# Designing an antibody Fv against lipid A deacylase

How can an antibody grip a surface that offers so little hydrophobic bulk? This site on lipid A deacylase consists mostly of loops, rich in charged, polar and small residues. Water already suits many of these groups, so a binder must repay the cost of displacing it with a close fit and well-placed hydrogen bonds. All structures and binding effects here are predicted rather than measured, and could be mistaken.

Target sequence: MKKQILLSCLSLYLAPHLLCAQESNGLGIDSVSIEAGSSFSDKDKDTNMGRLGVQWNWNEPLYKNNSIVLKGYWDATVGYWHTEDSAGTHSVGDFGITPVLRLQANGSEKFVPYVELGIGAHYLTEKTITQNKQFSTNFQFGDHIAAGIKFGEHDAFAIAYRLQHLSNAGIDHPNPGINFHQIRLEYNF

Starting Fv: VH: QVQLVQSGAEVKKPGASVKVSCKASGYTFTKHAINWMRQAPGQGLEWMGWINAGSGITKYADKFQGRVTFTLDTSISTAYMELSRLRSDDTAVYYCARFDVPYNSFGYWGQGTLVTVSS VL: DVVMTQSPLSLPVTLGQPASISCRSSQSLEELYGTALLHWYLQKPGQSPQLLIYKVSNRFSGVPDRFSGSGSGTDFTLKISRVEAEDVGVYYCMQSLQEPYTFGQGTKLEIK

The two are predicted to dock like this:
């Protein structure tokens, strides 16, 4: 409650007097997530990361038939990146907003497989990621693919493997980018 | 101003250990890593690894893995390098240096510590 | 490991004349979006190494403008436009792209 209310209250103060955290779940949050991962394809430095997220489902599926459902959601995230190298410790805060498309099986199975694609906006608190990797912009695009399964009562839980790339898409240089592989856990209300 | 001051020269016999100190001043010690290099007489420089002065995390070059240990005393802003099971080819000047991200290199070096290993 | 090869290893120079030192790496030193992570150090007699040039061509604080660096990929050059007596010592190139960081063999510059 305490941290969830604080996050909800911070969100509410950007939209005056929606006040969902004070009276009810008025923000309409549909799920929460935690994720962890590390960078890959870098030459000699690994960056480790953790991320917390809250999600809002779009109102209607984009497509649905007897086999599949294509749906969307907004993902709002706060993350932390950490690298140790010959220069010292590099820590980065990562704030993100991502529209995500999820294609999932349509059925009453015990386990519901899905895949995801997302392209979002991220703001980084630091541009030095490692001793050798420096971004030119605090803003980065973050694009990802993921595969996972939903399970438990009412499909409340999900676990996924993610591949995410961040870069500024050539807006400015240097633009080395970073690739993460991640495990994501999700709880649906 | 940034300054790294090392301990004095040492003479050791084969099989012994040596511990070299590197005292830092002029900057926040715990926000940086200390790297160690050595230079055998008439030879080039060789990187040995680093220690993060804030976290205590270490990285050792493969050649020295198992024989070198880096430690800290943060209360006196000092890093230590200990090299064990000394051989005659460990005779060298040992340097500490700070890695600086803007230069992506070593902008500040200690004065060096000569370690002589002879029977 | 990245092997760094310097030439010449010994460089006698007349005072006031130019000098040039070459450094070649066994693999490209370019990071994805920046200049090569190649640096030059001078070790004067009896002293520790001092940074001269970082990232190929940038002079470190206090380094005279008679020192310049150039190159890309695997081939790099340090130039001294007019050698002075204080320039005597051993010059090293060094790469910091990947661990272990490696130095060239050194070029001993002497006044003839």
């Amino acid at each position: 409650m305490k941290k969830q209310i604080l996050l909800s209250c911070l969100s509410l103060y950007l939209a005056p007097h929606l006040l969902c955290a004070q009276e009810s779940n008025g923000l309409g949050i549909d799920s929460v997530s935690i994720e962890a991962g590390s960078s890959f394809s870098d030459k000699d430095k690994d960056t480790n990361m953790g991320r917390l997220g809250v999600q809002w489902n779009w109102n209607e599926p984009l497509y649905k038939n007897n086999s599949i459902v294509l749906k969307g959601y907004w993902d709002a995230t706060v993350g932390y990146w950490h690298t140790e190298d010959s220069a010292g410790t590099h820590s980065v805060g990562d704030f993100g907003i991502t529209p995500v498309l999820r294609l999932q099986a349509n059925g009453s199975e015990k386990f519901v497989p899905y895949v995801e694609l997302g392209i979002g906006a991220h703001y980084l608190t630091e541009k030095t990621i490692t001793q050798n990797k420096q971004f030119s912009t605090n803003f980065q695009f973050g694009d990802h693919i993921a595969a996972g399964i939903k399970f438990g009562e009412h499909d409340a839980f999900a676990i996924a493997y993610r591949l995410q790339h961040l870069s500024n898409a050539g807006i400015d240089h240097p633009n080395p980018g970073i690739n993460f592989h991640q495990i994501r856990l999700e709880y649906n209300f | 101003q940034v300054q790294l001051v090392q301990s004095g020269a040492e003479v050791k016999k084969p099989g012994a250990s040596v511990k070299v100190s590197c005292k830092a001043s002029g900057y926040t010690f715990t926000k940086h890593a200390i790297n160690w290099m050595r230079q055998a007489p008439g030879q080039g420089l060789e990187w040995m690894g680093w220690i993060n002065a804030g976290s205590g995390i270490t990285k050792y070059a493969d050649k020295f893995q198992g024989r070198v240990t880096f430690t800290l005393d943060t209360s006196i802003s000092t890093a230590y390098m200990e090299l064990s099971r000394l051989r005659s080819d460990d005779t060298a000047v040992y340097y500490c240096a700070r890695f600086d991200v803007p230069y992506n290199s070593f902008g500040y070096w200690g004065q060096g510590t000569l370690v002589t290993v002879s029977s | 490991d990245v092997v760094m090869t310097q030439s010449p290893l010994s460089l006698p120079v007349t005072l006031g004349q130019p000098a040039s030192i070459s450094c070649r790496s066994s693999q490209s030193l370019e990071e994805l979006y920046g200049t090569a992570l190649l640096h030059w150090y001078l070790q004067k007699p009896g002293q520790s190494p001092q940074l001269l040039i970082y990232k190929v061509s940038n002079r470190f604080s206090g380094v005279p403008d008679r020192f310049s660096g150039s190159g890309s990929g695997t081939d790099f050059t340090l130039k001294i436009s007019r050698v002075e007596a204080e320039d005597v010592g051993v010059y090293y190139c060094m790469q910091s792209l990947q661990e272990p960081y490696t130095f060239g063999q050194g070029t001993k510059l002497e006044i003839k």

Numbering runs sequentially along each chain. Binder residues are marked VH or VL, and unmarked residues belong to the target. Each step mutates the parent sequence, meaning the best design so far.

1. How does VL Tyr33Leu alter the interaction with the target? The predicted interaction is diminished. In CDR-L1, the tyrosine rests against Asn175 and Pro176, whereas the leucine variant has no reliable binding pose. A flat ring probably suits the proline surface better than a branched chain does. The parent sequence stands.

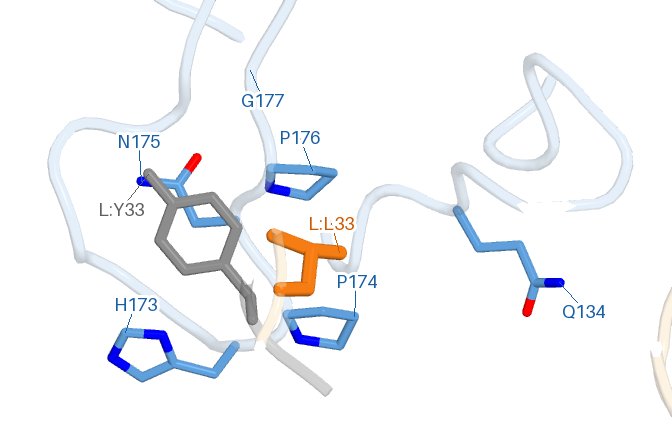
VL Tyr33Leu is overlaid on the parent pose near Asn175 and Pro176, with the old side chain gray, the new one orange and target residues blue. In every panel, a dashed line is a polar contact in that particular model; the text follows the consensus of the predictions, so the two can differ.

2. Do VH Asn52Asp, VL Tyr33Phe and VL Glu99Ser make a better or a worse binder? A far worse one is predicted, and its placement is uncertain. In the parent, VH Asn52 in CDR-H2 hydrogen-bonds to Glu84 and Thr89, while VL Glu99 in CDR-L3 forms a salt bridge with Lys45. Aspartate may repel Glu84, serine lacks the charge for that bridge, and phenylalanine drops a hydroxyl, but their effects cannot be separated.

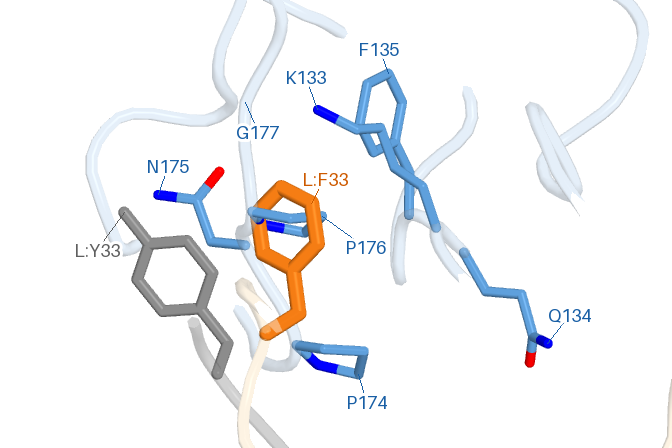
VL Tyr33Phe is overlaid on the parent pose beside Pro174, Asn175 and Pro176.

3. Would VH Ile57Phe, VH Val101Ile and VL Tyr101Leu be worth keeping? No, predicted binding declines, and no dependable pose emerges. VH Ile57 in CDR-H2 lies against Glu84, and VH Val101 in CDR-H3 only grazes the target. VL Tyr101 in CDR-L3 hydrogen-bonds to Ser86 and Gln131, which a leucine side chain cannot do. That loss is a plausible cause, though the added VH bulk could also matter.

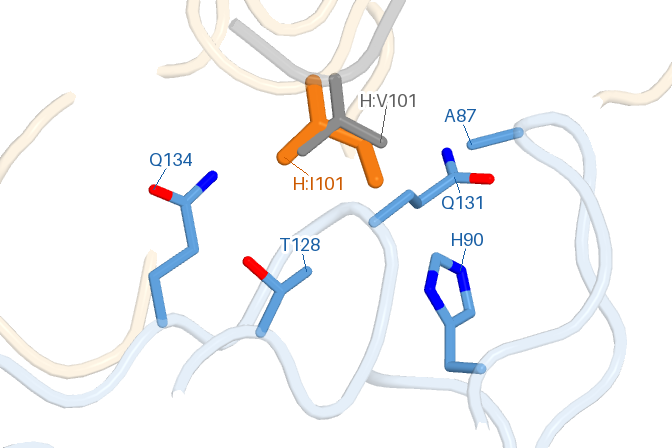
VH Val101Ile appears among Ala87, His90, Thr128, Gln131 and Gln134.

4. Can the VH Asn104Thr variant out-bind the parent sequence? Yes, it is predicted to. The CDR-H3 asparagine hydrogen-bonds to Asn132 and the backbone of Gln131, yet threonine hardly reaches either. VL Leu97 also loses its backbone hydrogen bond to Asn132, while VH Val101 gains packing against Gln134. The loop may settle more comfortably, but the contacts do not clearly explain the gain. This mutation is carried forward.

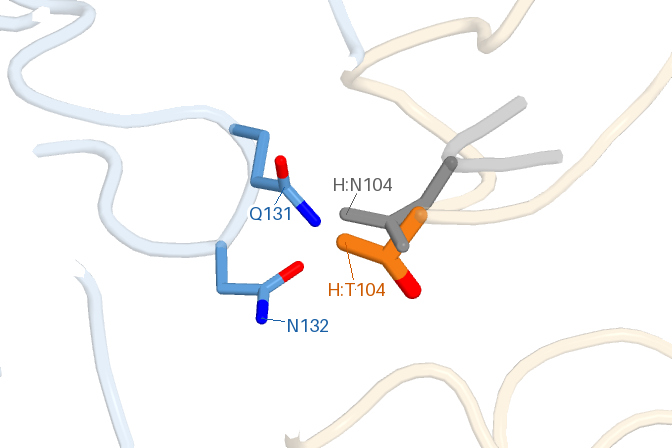
VH Asn104Thr is shown beside Gln131 and Asn132.

5. Can VH Phe99Asp be regarded as beneficial? No, it is predicted to be highly detrimental, leaving no trustworthy pose. This CDR-H3 ring covers Ser86, Ala87 and Gln131, spanning separate target loops. Aspartate presumably gives up that broad packing and brings a charge that is costly to bury.

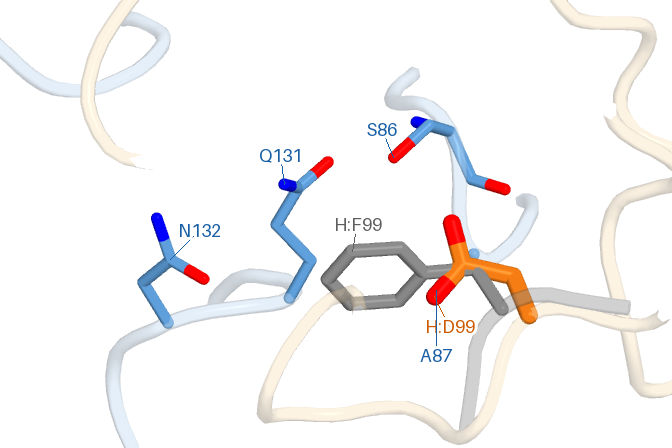
VH Phe99Asp is overlaid on the parent pose near Ser86, Ala87 and Gln131.

6. How do VH His32Tyr, VH Ile57Thr and VL Glu31Leu alter the interaction? It is enhanced in the prediction. VH Thr57 keeps the packing against Glu84 and adds a hydrogen bond, and VH Ser55 now bonds to Glu84 too. In CDR-L1, leucine removes a negative charge near Asp44 and just brushes Asn132. In CDR-H1, tyrosine skims Ala87 and Gly88 as histidine does, while VH Ala33 loses packing against Ala87. Better polar matching and less repulsion may both help, though no mutation earns the credit alone. All three enter the parent sequence.

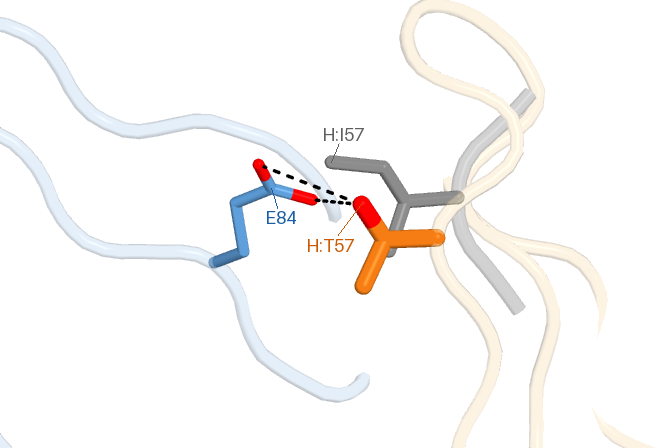
VH Ile57Thr is shown next to Glu84.

7. Is the binder better or worse with VH Trp50Arg, VH Asn52Tyr and VH Val101Pro? It is predicted to be far worse and cannot be placed with confidence. VH Trp50 in CDR-H2 lies along Glu84, Asp85 and Ser86, hydrogen-bonding to the last, while VH Val101 meets Thr128 and Gln134. Losing the indole, crowding the space of VH Asn52 or constraining CDR-H3 with proline could each contribute.

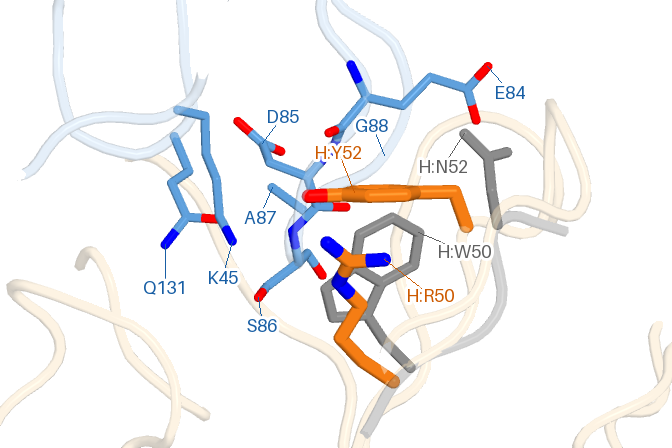
VH Asn52Tyr and VH Trp50Arg are overlaid on the parent pose along Glu84 to Gly88.

8. If VH Asn35His, VH Asn52Lys and VL Tyr33Leu were adopted, would they be worth keeping? No, computed binding declines sharply, with no reliable pose. The parent uses VH Asn35 in CDR-H1 to bond to the Ser86 backbone, and VL Tyr33 to cover Pro176. Lysine might seem a natural partner for Glu84, but larger replacements for the asparagines may spoil their hydrogen-bond geometry. The VL mutation, already unfavorable alone, may add to the loss.

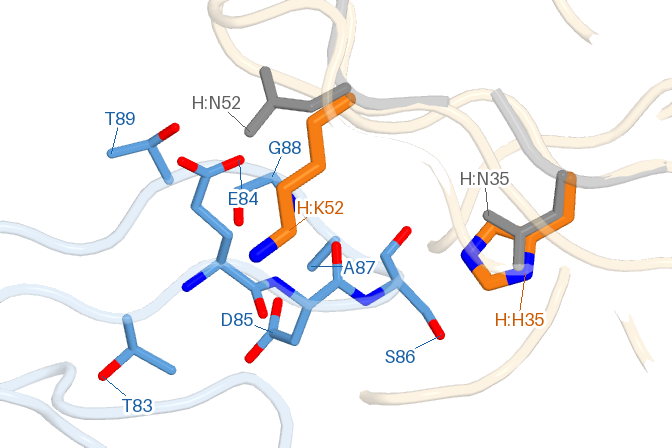
VH Asn52Lys and VH Asn35His are overlaid on the parent pose along Thr83 to Thr89.

9. Can VH Ser55Thr out-bind the parent sequence? No, the prediction is roughly a tie. Either hydroxyl at this CDR-H2 position hydrogen-bonds to Glu84, and threonine's extra packing there brings no evident benefit. Serine stays.

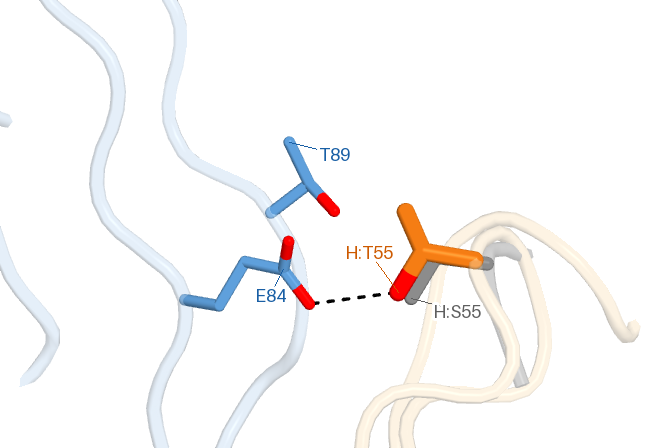
VH Ser55Thr appears with Glu84 and Thr89.

10. Is the reversion VH Thr104Asn beneficial for engaging the target? No, it is predicted to be inconsequential. Asparagine recovers its hydrogen bonds to Asn132 and the Gln131 backbone, while VL Ser96 loses a backbone bond to Asn132. Threonine stays, although its earlier advantage seems to depend on the surrounding sequence.

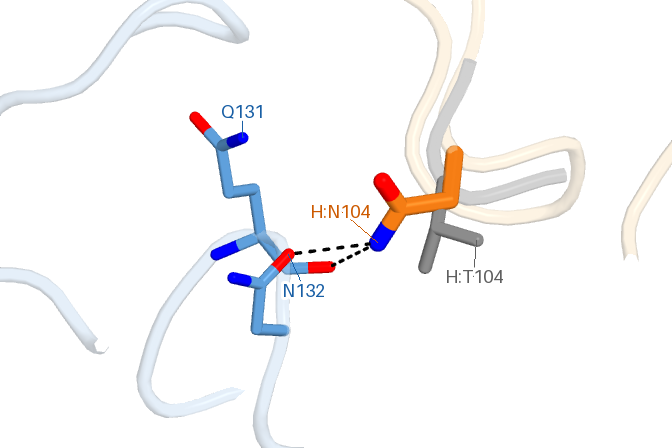
VH Thr104Asn is shown beside Gln131 and Asn132.

11. What does VL Leu31Phe do to the interaction? It leaves predicted binding essentially unaltered. Where leucine only brushes Asn132, the ring presses against Asp44, Asn132 and Lys133. VH Thr104 also gains packing with Asn132, and VL Leu32 with Pro176. Why these additions yield nothing is unclear, and leucine is retained.

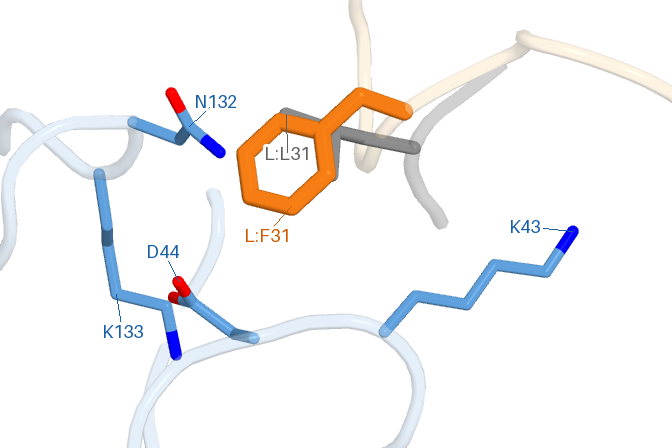
VL Leu31Phe appears among Lys43, Asp44, Asn132 and Lys133.

12. Do VH Asn52Asp, VL Leu97Pro and VL Glu99Thr give a better or a worse binder? A much worse one is predicted, in a different pose. VH Asp52 leaves Glu84 and Thr89 for Gly170 and His173. In CDR-L3, proline meets Pro174 in place of leucine's contact with Lys43. Threonine finds no stable partner, forfeiting glutamate's bonds to Lys45 and Ser86. As in step 2, mismatched charges may undermine the original pose, though proline could also reshape the loop.

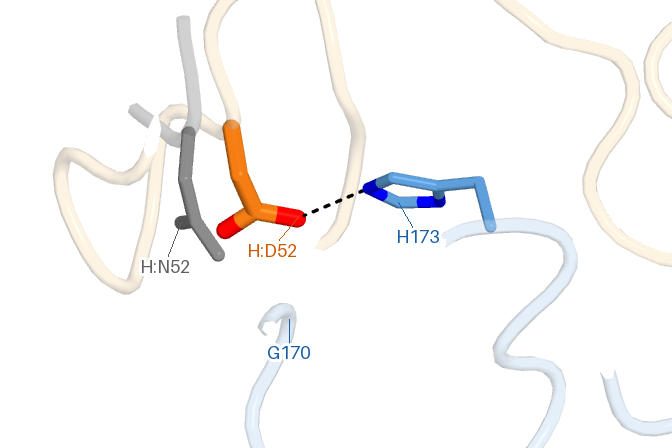
VH Asn52Asp is shown near Gly170 and His173, with the parent overlaid on the variant's pose.

13. Are VH Phe99Leu, VL Tyr33Asp and VL Tyr101Phe worth adopting? No, modelled binding declines. VH Leu99 still meets Ala87 but no longer Ser86 or Gln131, and VL Asp33 trades Pro176 for Pro174. VL Phe101 stays against Ser86 without tyrosine's hydrogen bonds, and VL Ser96 loses its backbone bond to Asn132. Thinner packing and missing bonds probably share the blame.

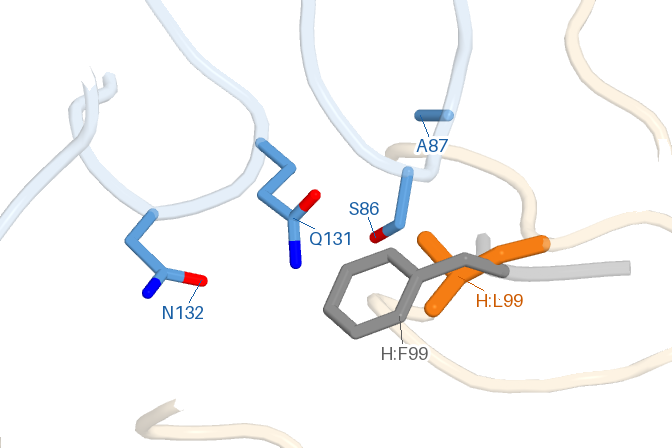
VH Phe99Leu is shown with Ser86, Ala87, Gln131 and Asn132.

14. Can the VH Phe99Asn variant out-bind the parent sequence? No, it is predicted to fall far short, with no convincing pose. Asparagine is neutral, so charge alone is unlikely to explain step 5. The likelier cause is losing the ring's cover over Ser86, Ala87 and Gln131.

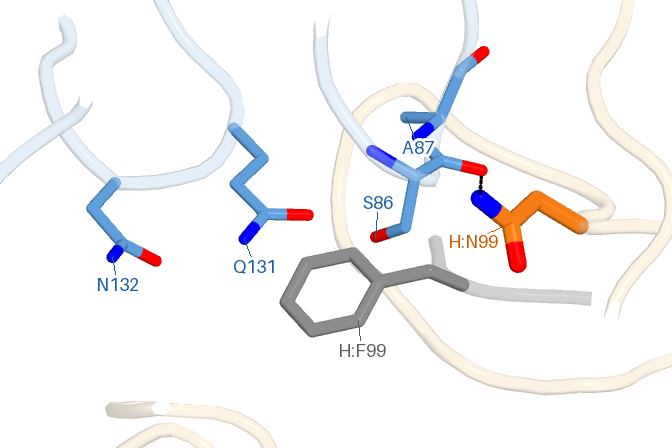
VH Phe99Asn appears near Ser86, Ala87, Gln131 and Asn132.

15. Can VH Ala33Met, VH Trp50Met and VL Tyr101His be considered beneficial? No, together they are predicted to be strongly detrimental, and the pose is unresolved. VH Ala33 in CDR-H1 sits against Ser86 and bonds backbone to backbone with Ala87, so methionine may not fit. The other mutations shrink aromatic residues that enclose and hydrogen-bond to Ser86, possibly disrupting its pocket from several sides.

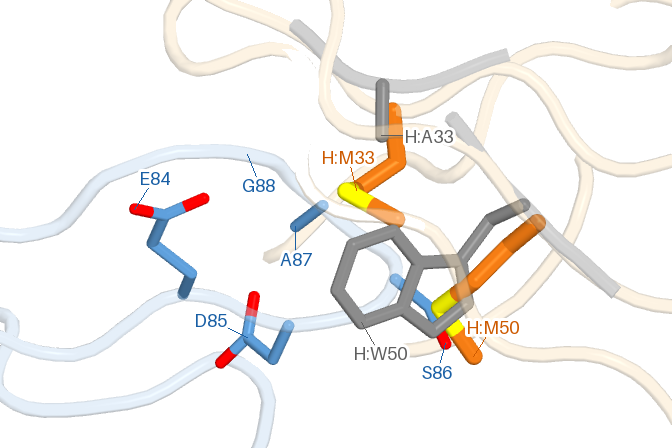
VH Ala33Met and VH Trp50Met are overlaid on the parent pose along Glu84 to Gly88.

16. How does VH Phe99Gln alter the interaction? The computed interaction is greatly diminished. Glutamine keeps contact with Ser86 and Ala87 and even hydrogen-bonds to Ser86, but loses the packing against Gln131, which VH Thr104 picks up. A new hydrogen bond apparently cannot replace a rigid, nonpolar ring here, so phenylalanine stays.

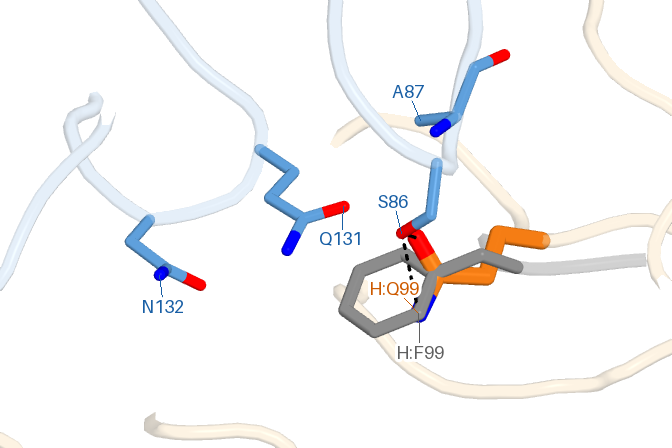
VH Phe99Gln is shown among Ser86, Ala87, Gln131 and Asn132.

The best design comes from step 6 and carries VH His32Tyr, VH Ile57Thr, VH Asn104Thr and VL Glu31Leu. It is predicted to bind far better than the start, with moderate confidence in the modelled interface.

Final Fv: VH: QVQLVQSGAEVKKPGASVKVSCKASGYTFTKYAINWMRQAPGQGLEWMGWINAGSGTTKYADKFQGRVTFTLDTSISTAYMELSRLRSDDTAVYYCARFDVPYTSFGYWGQGTLVTVSS VL: DVVMTQSPLSLPVTLGQPASISCRSSQSLELLYGTALLHWYLQKPGQSPQLLIYKVSNRFSGVPDRFSGSGSGTDFTLKISRVEAEDVGVYYCMQSLQEPYTFGQGTKLEIK

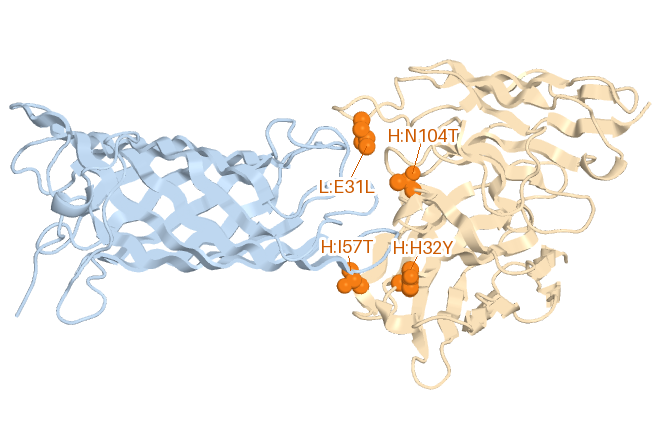
The whole final complex shows the target in pale blue, the binder in pale orange and the mutated side chains as orange spheres.

What does this target want from a binder? The predictions favor a snug, aromatic enclosure around Ser86 and Ala87, built from VH Trp50, VH Phe99 and VL Tyr101, with small VH Ala33 and VH Asn35 bonding to the target backbone. They favor neutral hydrogen-bond donors around Glu84, namely VH Asn52, serine or threonine at VH 55, and VH Thr57. A ring at VL 33 covers Pro176, and an acid at VL 99 pairs with Lys45. VL 31 accepts leucine or phenylalanine, and VH 104 accepts threonine or asparagine in the final setting.

The clearest predicted penalties come from polar replacements for VH Phe99 and from leucine at VL 33, since these are tested alone. Combined mutations argue more tentatively against crowding the Ser86 pocket, stripping its rings or hydroxyl, and placing acids near Glu84 or Asp44. Extra contacts alone do not ensure better predicted binding.